# Side-chain replacements in a nanobody modelled against a Nitratireductor response regulator

The target was a response regulator from Nitratireductor, represented by a sequence that may cover only one domain of the protein. Its site consisted mainly of a helical surface of mixed hydrophobic, polar and acidic residues, bordered by a short stretch of strand.

Target sequence: MKQKLLDGLQIMLVEEEALIAMDMEQLCYDNGAARVVTFGTLSSAAAHAATASVDAAILDIRLQGQWATELGHTLAARQVPFIFATSYTDAEPIFTEFPGAIIVPKPYSDTELMQALVQATRTVRSRESS

Starting binder, a nanobody (VHH) of 118 residues: QVQLVESGGGLVQAGGSLRLSCVVSGSSFSTRTIGWYRQAPGKQRELVAAISPSGYTAYVDSVKGRFTISKDNAKKTVYLQMNSLKPEDTADYFCNLFLGLTRGDGVWGQGTQVTVSS

Predicted complex (target, then binder):
């Protein structure tokens, strides 16, 4: 049997557009995720990110007119791998706060999104084992 | 291996209510997002509402506040409660696995007809 890309992982999704969020959630389950939790606001996502067990996250860079900078810092401080999946292509200041973060521009393919998420998990795991 | 069977449609006066049921057979109910779709004569099939495994729900703007999607995991059933029905809600209603924003290759059953008279 092939092992699925997200097999057994707990995934956090942060996306304000409900149908896009549902598409992402289903894609994660199709790739073997054990649990997916989905947030449409930064405040609910931040509460979860501060204490809950999260193996990887997918973030938009801006929700409700606010940048996801603080959420990104919370995840980074807890060594939770994450990617940005976003329509924003010229939000240079936020991207300089997260050097090496993988950015997946919308529109993306299912494969493109999943490969980016897996790549992020490998990068963090390499730092932890060194 | 997933079968979805719709029921609950009928003729109703404008302002009335109907509750549609979608019985899902198969082992994947707990990990699949289920959507209600509709197709009026001469129009493309459109998503109406969806509910994810985590219970997250989405609605198109034209039905927000009037329609409620819910599910009963024990009965493997997804419901669409339709209130304040309008003649423009007249359509065949279908449930299916959520096909994404741009996917259109699902297998569709017979659906259940909703007719809203003025």
């Amino acid at each position: 049997m092939k092992q699925k890309l997200l097999d057994g992982l707990q995934i956090m999704l942060v996306e304000e557009e409900a149908l896009i969020a549902m598409d992402m959630e289903q894609l994660c389950y199709d790739n073997g995720a054990a649990r997916v939790v989905t947030f449409g606001t930064l405040s609910s996502a931040a509460a979860h990110a501060a204490t809950a067990s999260v193996d990887a996250a997918i973030l938009d860079i801006r929700l409700q007119g606010q940048w996801a900078t603080e959420l990104g810092h919370t995840l980074a401080a807890r060594q939770v791998p994450f990617i940005f999946a976003t329509s924003y292509t010229d939000a240079e200041p936020i991207f300089t706060e997260f050097p090496g973060a993988i950015i997946v521009p919308k529109p993306y393919s299912d494969t493109e999104l999943m490969q980016a998420l897996v790549q992020a998990t490998r990068t963090v795991r390499s730092r932890e084992s060194s | 291996q997933v079968q979805l069977v719709e029921s609950g449609g009928g003729l109703v006066q404008a302002g009335g209510s109907l509750r549609l049921s979608c019985v899902v057979s198969g082992s994947s109910f707990s990990t699949r997002t289920i959507g209600w779709y509709r197709q009026a004569p001469g129009k493309q099939r459109e998503l109406v509402a969806a509910i994810s495994p985590s219970g997250y729900t989405a609605y198109v703007d034209s039905v927000k506040g009037r329609f409620t999607i819910s599910k009963d995991n024990a009965k493997k059933t997804v419901y669409l409660q339709m209130n304040s029905l309008k003649p423009e809600d007249t359509a065949d209603y279908f449930c299916n696995l959520f096909l994404g924003l741009t996917r259109g290759d699902g297998v569709w059953g017979q659906g259940t007809q909703v007719t809203v008279s003025s």

Numbering ran sequentially along each chain and followed no antibody scheme. On the target, the helical surface included Ala18, Leu19, Met22, Asp23, Glu25, Gln26 and Tyr29, and the strand contributed Val36 to Thr38. All structures and effects came from computational assessment of the interface, and none was measured experimentally. At each step, one or more replacements were made in the best design so far, termed the reference, and the variant was compared with it.

## 1. p.Arg103Trp

Predicted binding of the target deteriorated sharply after p.Arg103Trp. In the starting binder, Arg103 of CDR3 formed salt bridges with Asp23 and Asp110 of the target, whereas the variant could not be placed reliably. Tryptophan removed the positive charge and brought a bulky ring to an acidic region, either of which may have been responsible. Arginine was retained.

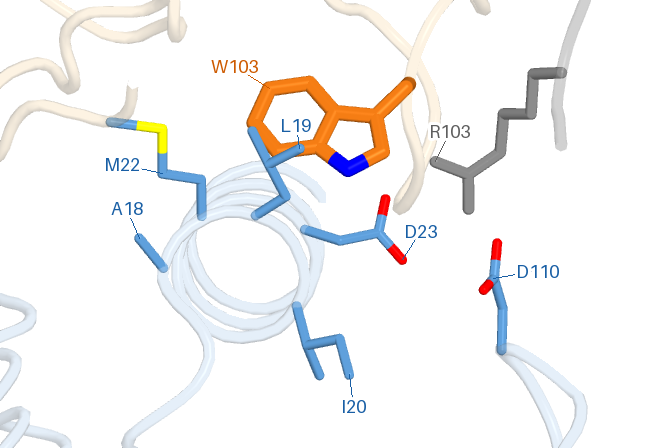
Binder p.Arg103Trp, superposed on the earlier pose, with the old side chain in gray, the new in orange and target residues, including Asp23 and Asp110, in blue. These views use one predicted model apiece and draw its polar contacts as dashes; the description keeps to bonds found in a majority of the models.

## 2. p.Pro53Tyr

Introduced into this binder, p.Pro53Tyr was a setback for predicted binding. Pro53 of CDR2 had rested against target Tyr29, and no dependable complex emerged with tyrosine in its place. The compact proline ring probably suited this aromatic surface while also restraining the loop, a combination that tyrosine could not supply. The reference was unchanged.

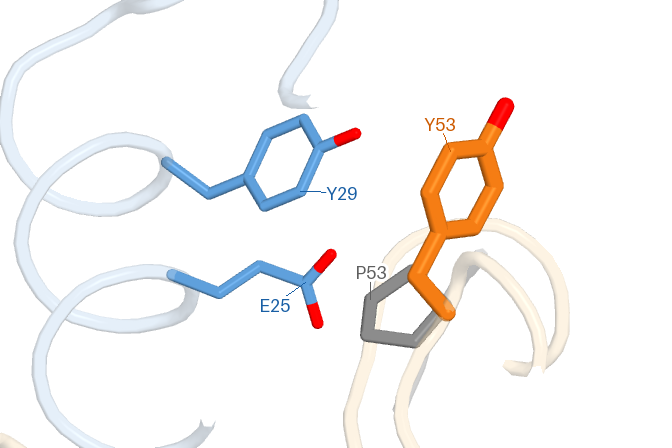
Binder p.Pro53Tyr beside target Glu25 and Tyr29.

## 3. p.Phe98Asn

Against the reference, p.Phe98Asn likely tied on computed binding. Phe98 of CDR3 had packed against target Leu19, Met22 and Asp23, while asparagine made no persistent contact. Elsewhere, binder Pro53 gained packing with target Glu25, as did binder Tyr56 with target Ala21. Binder Arg32 and Leu101 lost their respective contacts with target Gln26 and Ile20.

The gains may have offset the losses, or the phenyl ring may have contributed less than its contacts suggested. The replacement was not carried forward.

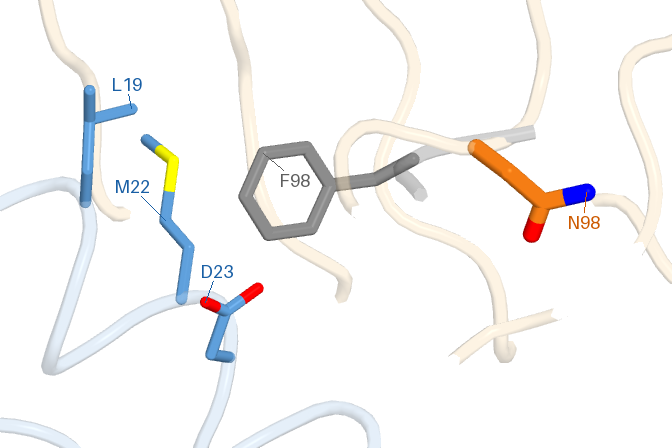
Binder p.Phe98Asn with target Leu19, Met22 and Asp23.

## 4. p.Tyr56His

The p.Tyr56His variant was predicted to be a much weaker binder than the reference. Tyr56 of CDR2 had covered target Ala18, Met22 and Thr38, a largely nonpolar patch spanning helix and strand. With histidine, the binding orientation became uncertain. The more polar imidazole was plausibly a poor partner for these methyl and thioether groups, and the variant was set aside.

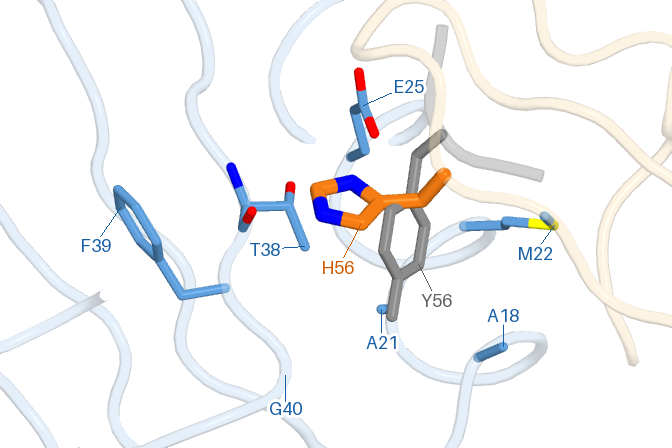
Binder p.Tyr56His among target residues including Ala18, Met22 and Thr38.

## 5. p.Leu101Tyr

For p.Leu101Tyr, the prediction was that binding went steeply down. Leu101 of CDR3 had made hydrophobic contact with target Leu19 and Ile20, and the variant yielded no trustworthy arrangement of the two chains. A longer, flat side chain ending in a hydroxyl may have fitted poorly where the branched leucine had sat. Leucine therefore stayed.

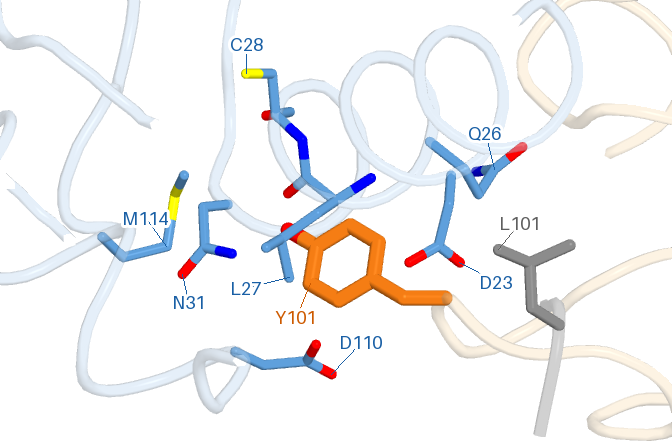
Binder p.Leu101Tyr, superposed on the earlier pose, near target residues including Asp23, Gln26, Leu27 and Asp110.

## 6. p.Ser54Thr + p.Phe98Ile

Modelled binding deteriorated greatly after p.Ser54Thr + p.Phe98Ile. Ser54 of CDR2 had engaged target Glu25 through backbone and side-chain hydrogen bonding, and binder Phe98 had lain against target Leu19, Met22 and Asp23. The variant's position was too uncertain to assign new contacts.

Both replacements introduced branching next to the backbone, which could have disturbed local geometry even though threonine kept a hydroxyl. The earlier tolerance of Asn98 cast some suspicion on Thr54, but neither replacement was tested alone. Neither was kept.

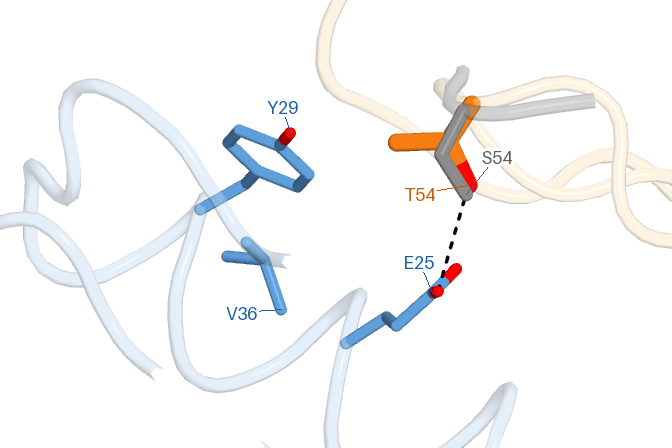
Binder p.Ser54Thr with target Glu25, Tyr29 and Val36.

## 7. p.Ser54Arg

In this binder, p.Ser54Arg was a major setback for predicted binding. Serine had been hydrogen-bonded to target Glu25, and although arginine can pair with glutamate, no credible complex was obtained. The position probably required a small hydrogen-bond donor close to the backbone, for which a complementary charge on a long side chain was no substitute. The starting design remained the reference.

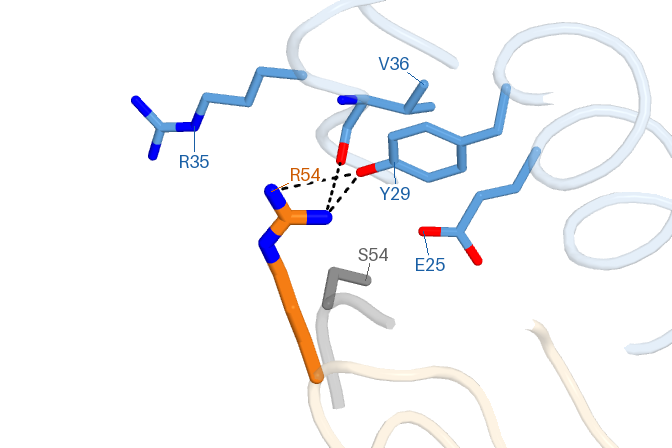
Binder p.Ser54Arg with target Glu25, Tyr29, Arg35 and Val36.

## 8. p.Tyr56Val

Compared with the reference, p.Tyr56Val likely won on predicted binding. Valine packed against the same target residues as tyrosine, namely Ala18, Met22 and Thr38, so the identity of the partners did not explain the gain. Taken with the histidine result, it suggested that this patch preferred a compact, nonpolar side chain and had no need for an aromatic ring. The Val56 design became the reference.

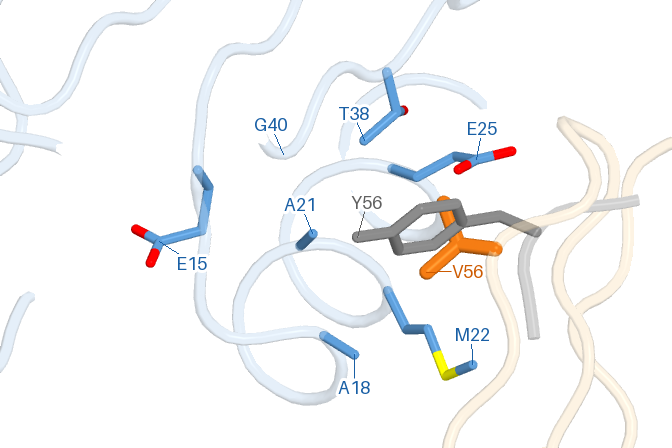
Binder p.Tyr56Val facing target residues including Ala18, Ala21, Met22 and Thr38.

## 9. p.Ala50Ser + p.Thr102Ser

The p.Ala50Ser + p.Thr102Ser variant was computed to bind far more weakly than the reference. Ala50 of CDR2 had packed against target Met22, whereas Thr102 of CDR3 had no lasting contact with the target. The variant lacked a well-defined binding mode. An unsatisfied hydroxyl beside the methionine was a reasonable explanation, but an effect of Ser102 on its loop could not be excluded. Both replacements were discarded.

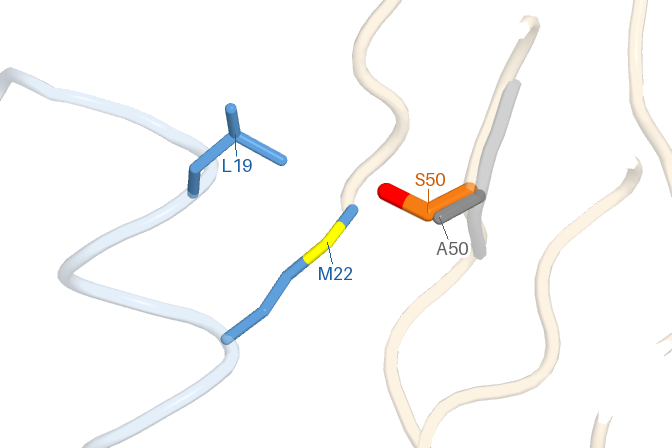
Binder p.Ala50Ser, superposed on the earlier pose, with target Leu19 and Met22.

## 10. p.Thr31Leu

The call for p.Thr31Leu was that expected binding was down. In the reference, Thr31 of CDR1 made a backbone hydrogen bond with target Gln26 and leaned on target Tyr29. Leucine preserved both interactions, so the contacts left the decline unexplained. More hydrophobic bulk beside the aromatic ring brought no modelled benefit, and threonine was retained.

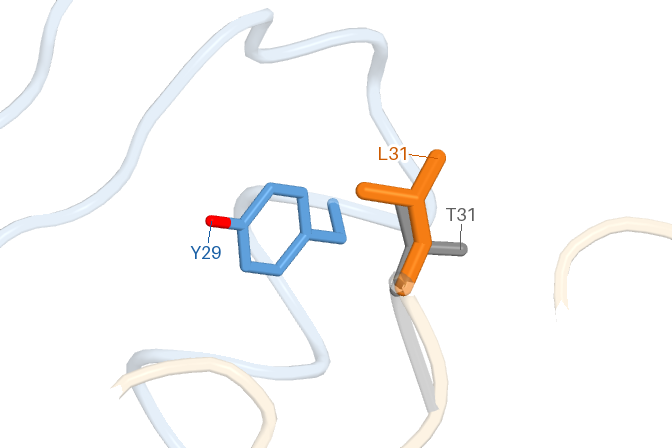
Binder p.Thr31Leu next to target Tyr29.

## 11. p.Ser54Lys

Predicted binding deteriorated severely after p.Ser54Lys. In the current reference, binder Ser54 was hydrogen-bonded to target Thr38 as well as Glu25, but the lysine variant could not be positioned with confidence. The result echoed that for arginine and supported the inference that a long cationic side chain could not reproduce the short-range bonding of serine. Ser54 was kept.

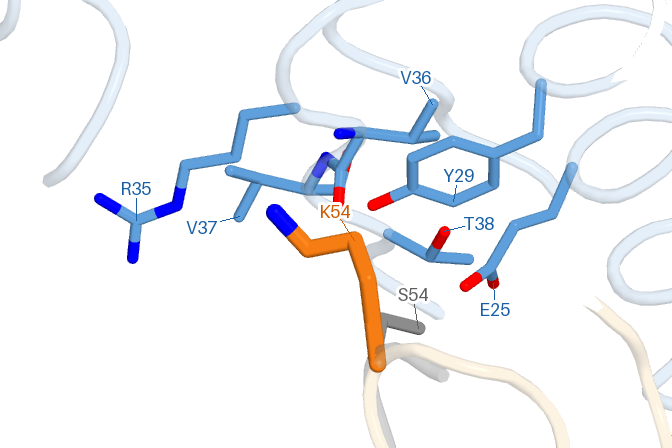
Binder p.Ser54Lys, superposed on the earlier pose, with target Glu25, Tyr29 and Arg35 to Thr38.

## 12. p.Ile34Val + p.Ile51Arg

Introduced together, p.Ile34Val + p.Ile51Arg were an improvement for computed binding. Binder position 34, in CDR1, had no stable target contact before or after, and position 51, in CDR2, only grazed target Met22 as either isoleucine or arginine. Direct contacts therefore did not account for the gain.

An indirect effect was possible, since these positions adjoined the binder's interface residues Thr33, Ala50 and Ser52. Neither replacement could be credited separately, and both passed into the new reference alongside Val56.

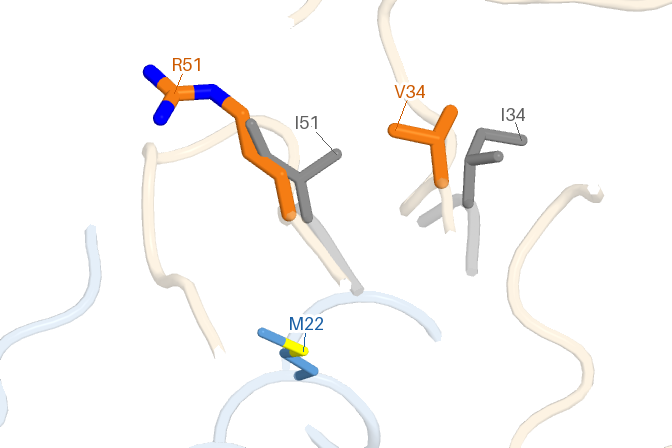
Binder p.Ile34Val + p.Ile51Arg with target Met22.

## 13. p.Thr102Gly

Against the reference, p.Thr102Gly was a likely tie in modelled binding. Thr102 of CDR3 had only brushed target Asp110, and glycine made no consistent contact. The threonine side chain thus appeared to add little in this background. With no advantage predicted, the replacement was not adopted.

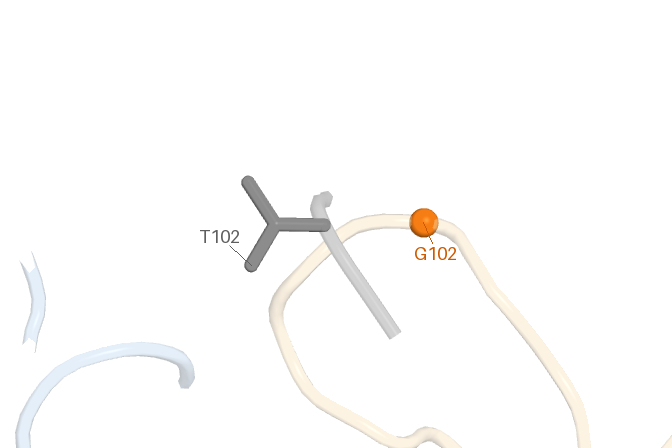
Binder p.Thr102Gly, with the earlier binder superposed on the new pose and no target residue near enough to be drawn.

## 14. p.Ala58Tyr

The p.Ala58Tyr variant was predicted to be a stronger binder than the reference. Ala58 of CDR2 had contacted only target Leu19 in that design, whereas tyrosine reached both Leu19 and Met22. The larger ring probably covered hydrophobic helix surface that a methyl group had left exposed. Tyr58 was carried forward into the new reference.

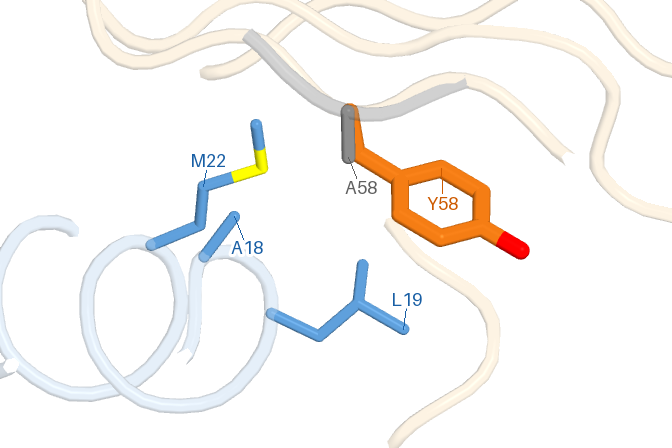
Binder p.Ala58Tyr with target Ala18, Leu19 and Met22.

## 15. p.Pro53Lys

For p.Pro53Lys, computed binding was down. Binder Pro53 had packed against target Glu25 and Tyr29. Lysine kept the Tyr29 contact and made a backbone hydrogen bond with Glu25, but target Gln26 lost its backbone hydrogen bond with binder Thr31 and its side-chain hydrogen bond with binder Thr33.

Removing proline may have loosened CDR2 and shifted the neighbouring CDR1, so that a local gain cost more elsewhere. A structural role for proline also fitted the earlier result with tyrosine. The reference was unchanged.

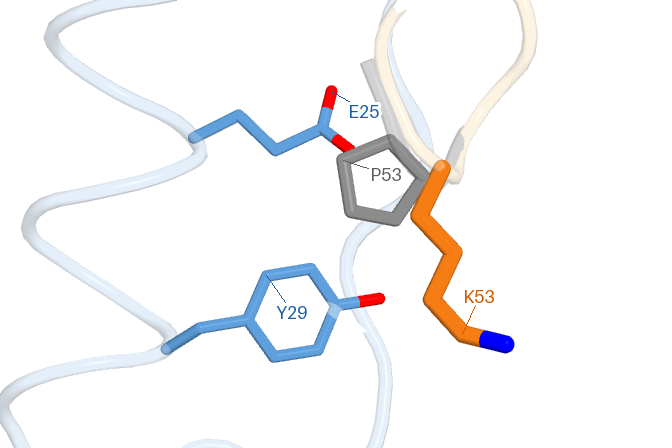
Binder p.Pro53Lys beside target Glu25 and Tyr29.

## The resulting design and the preferences of the site

The best design overall was that of step 14, which carried p.Ile34Val + p.Ile51Arg + p.Tyr56Val + p.Ala58Tyr. Its predicted binding was far better than that of the starting nanobody, and its interface was modelled with confidence.

Final sequence: QVQLVESGGGLVQAGGSLRLSCVVSGSSFSTRTVGWYRQAPGKQRELVAARSPSGVTYYVDSVKGRFTISKDNAKKTVYLQMNSLKPEDTADYFCNLFLGLTRGDGVWGQGTQVTVSS

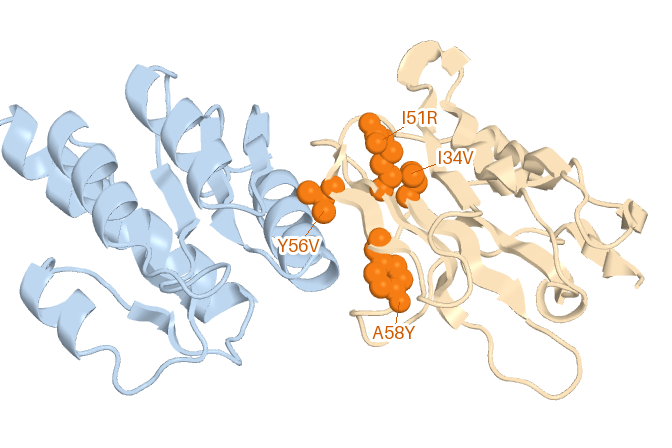
The whole final complex, with the target in pale blue, the binder in pale orange and the side chains that differed from the start as orange spheres.

The predictions favored an interface carried mainly by CDR2. Its hydrophobic part set binder Ala50 against target Met22, the compact Val56 against target Ala18, Met22 and Thr38, and the aromatic Tyr58 against target Leu19 and Met22. The preferred size depended on position, being smaller at 56 and larger at 58. Binder Val34 and Arg51 were favored as a pair, without an evident direct role.

The polar part rested on short hydroxyl-bearing residues. Binder Ser52 and Ser54 hydrogen-bonded to target Glu25, with Ser54 also reaching target Thr38, while binder Thr31 and Thr33 engaged target Gln26. The rigid binder Pro53 lay against target Glu25 and Tyr29. In CDR3, Leu101 finished against target Asp23, whereas Phe98 and Arg103 no longer made steady contacts, and asparagine at 98 and glycine at 102 had each been tolerated.

The predictions disfavored long basic residues at binder position 54, histidine at 56, tyrosine or lysine at 53 and leucine at 31. They also disfavored tyrosine at 101 and tryptophan at 103, both tested only in the starting design. Thr54 and Ser50 remained suspect, although each was tried only with another replacement. Overall, the models favored preserving the short hydrogen-bonding residues facing target Glu25 and Gln26 while fitting hydrophobic side chains closely around target Leu19 and Met22.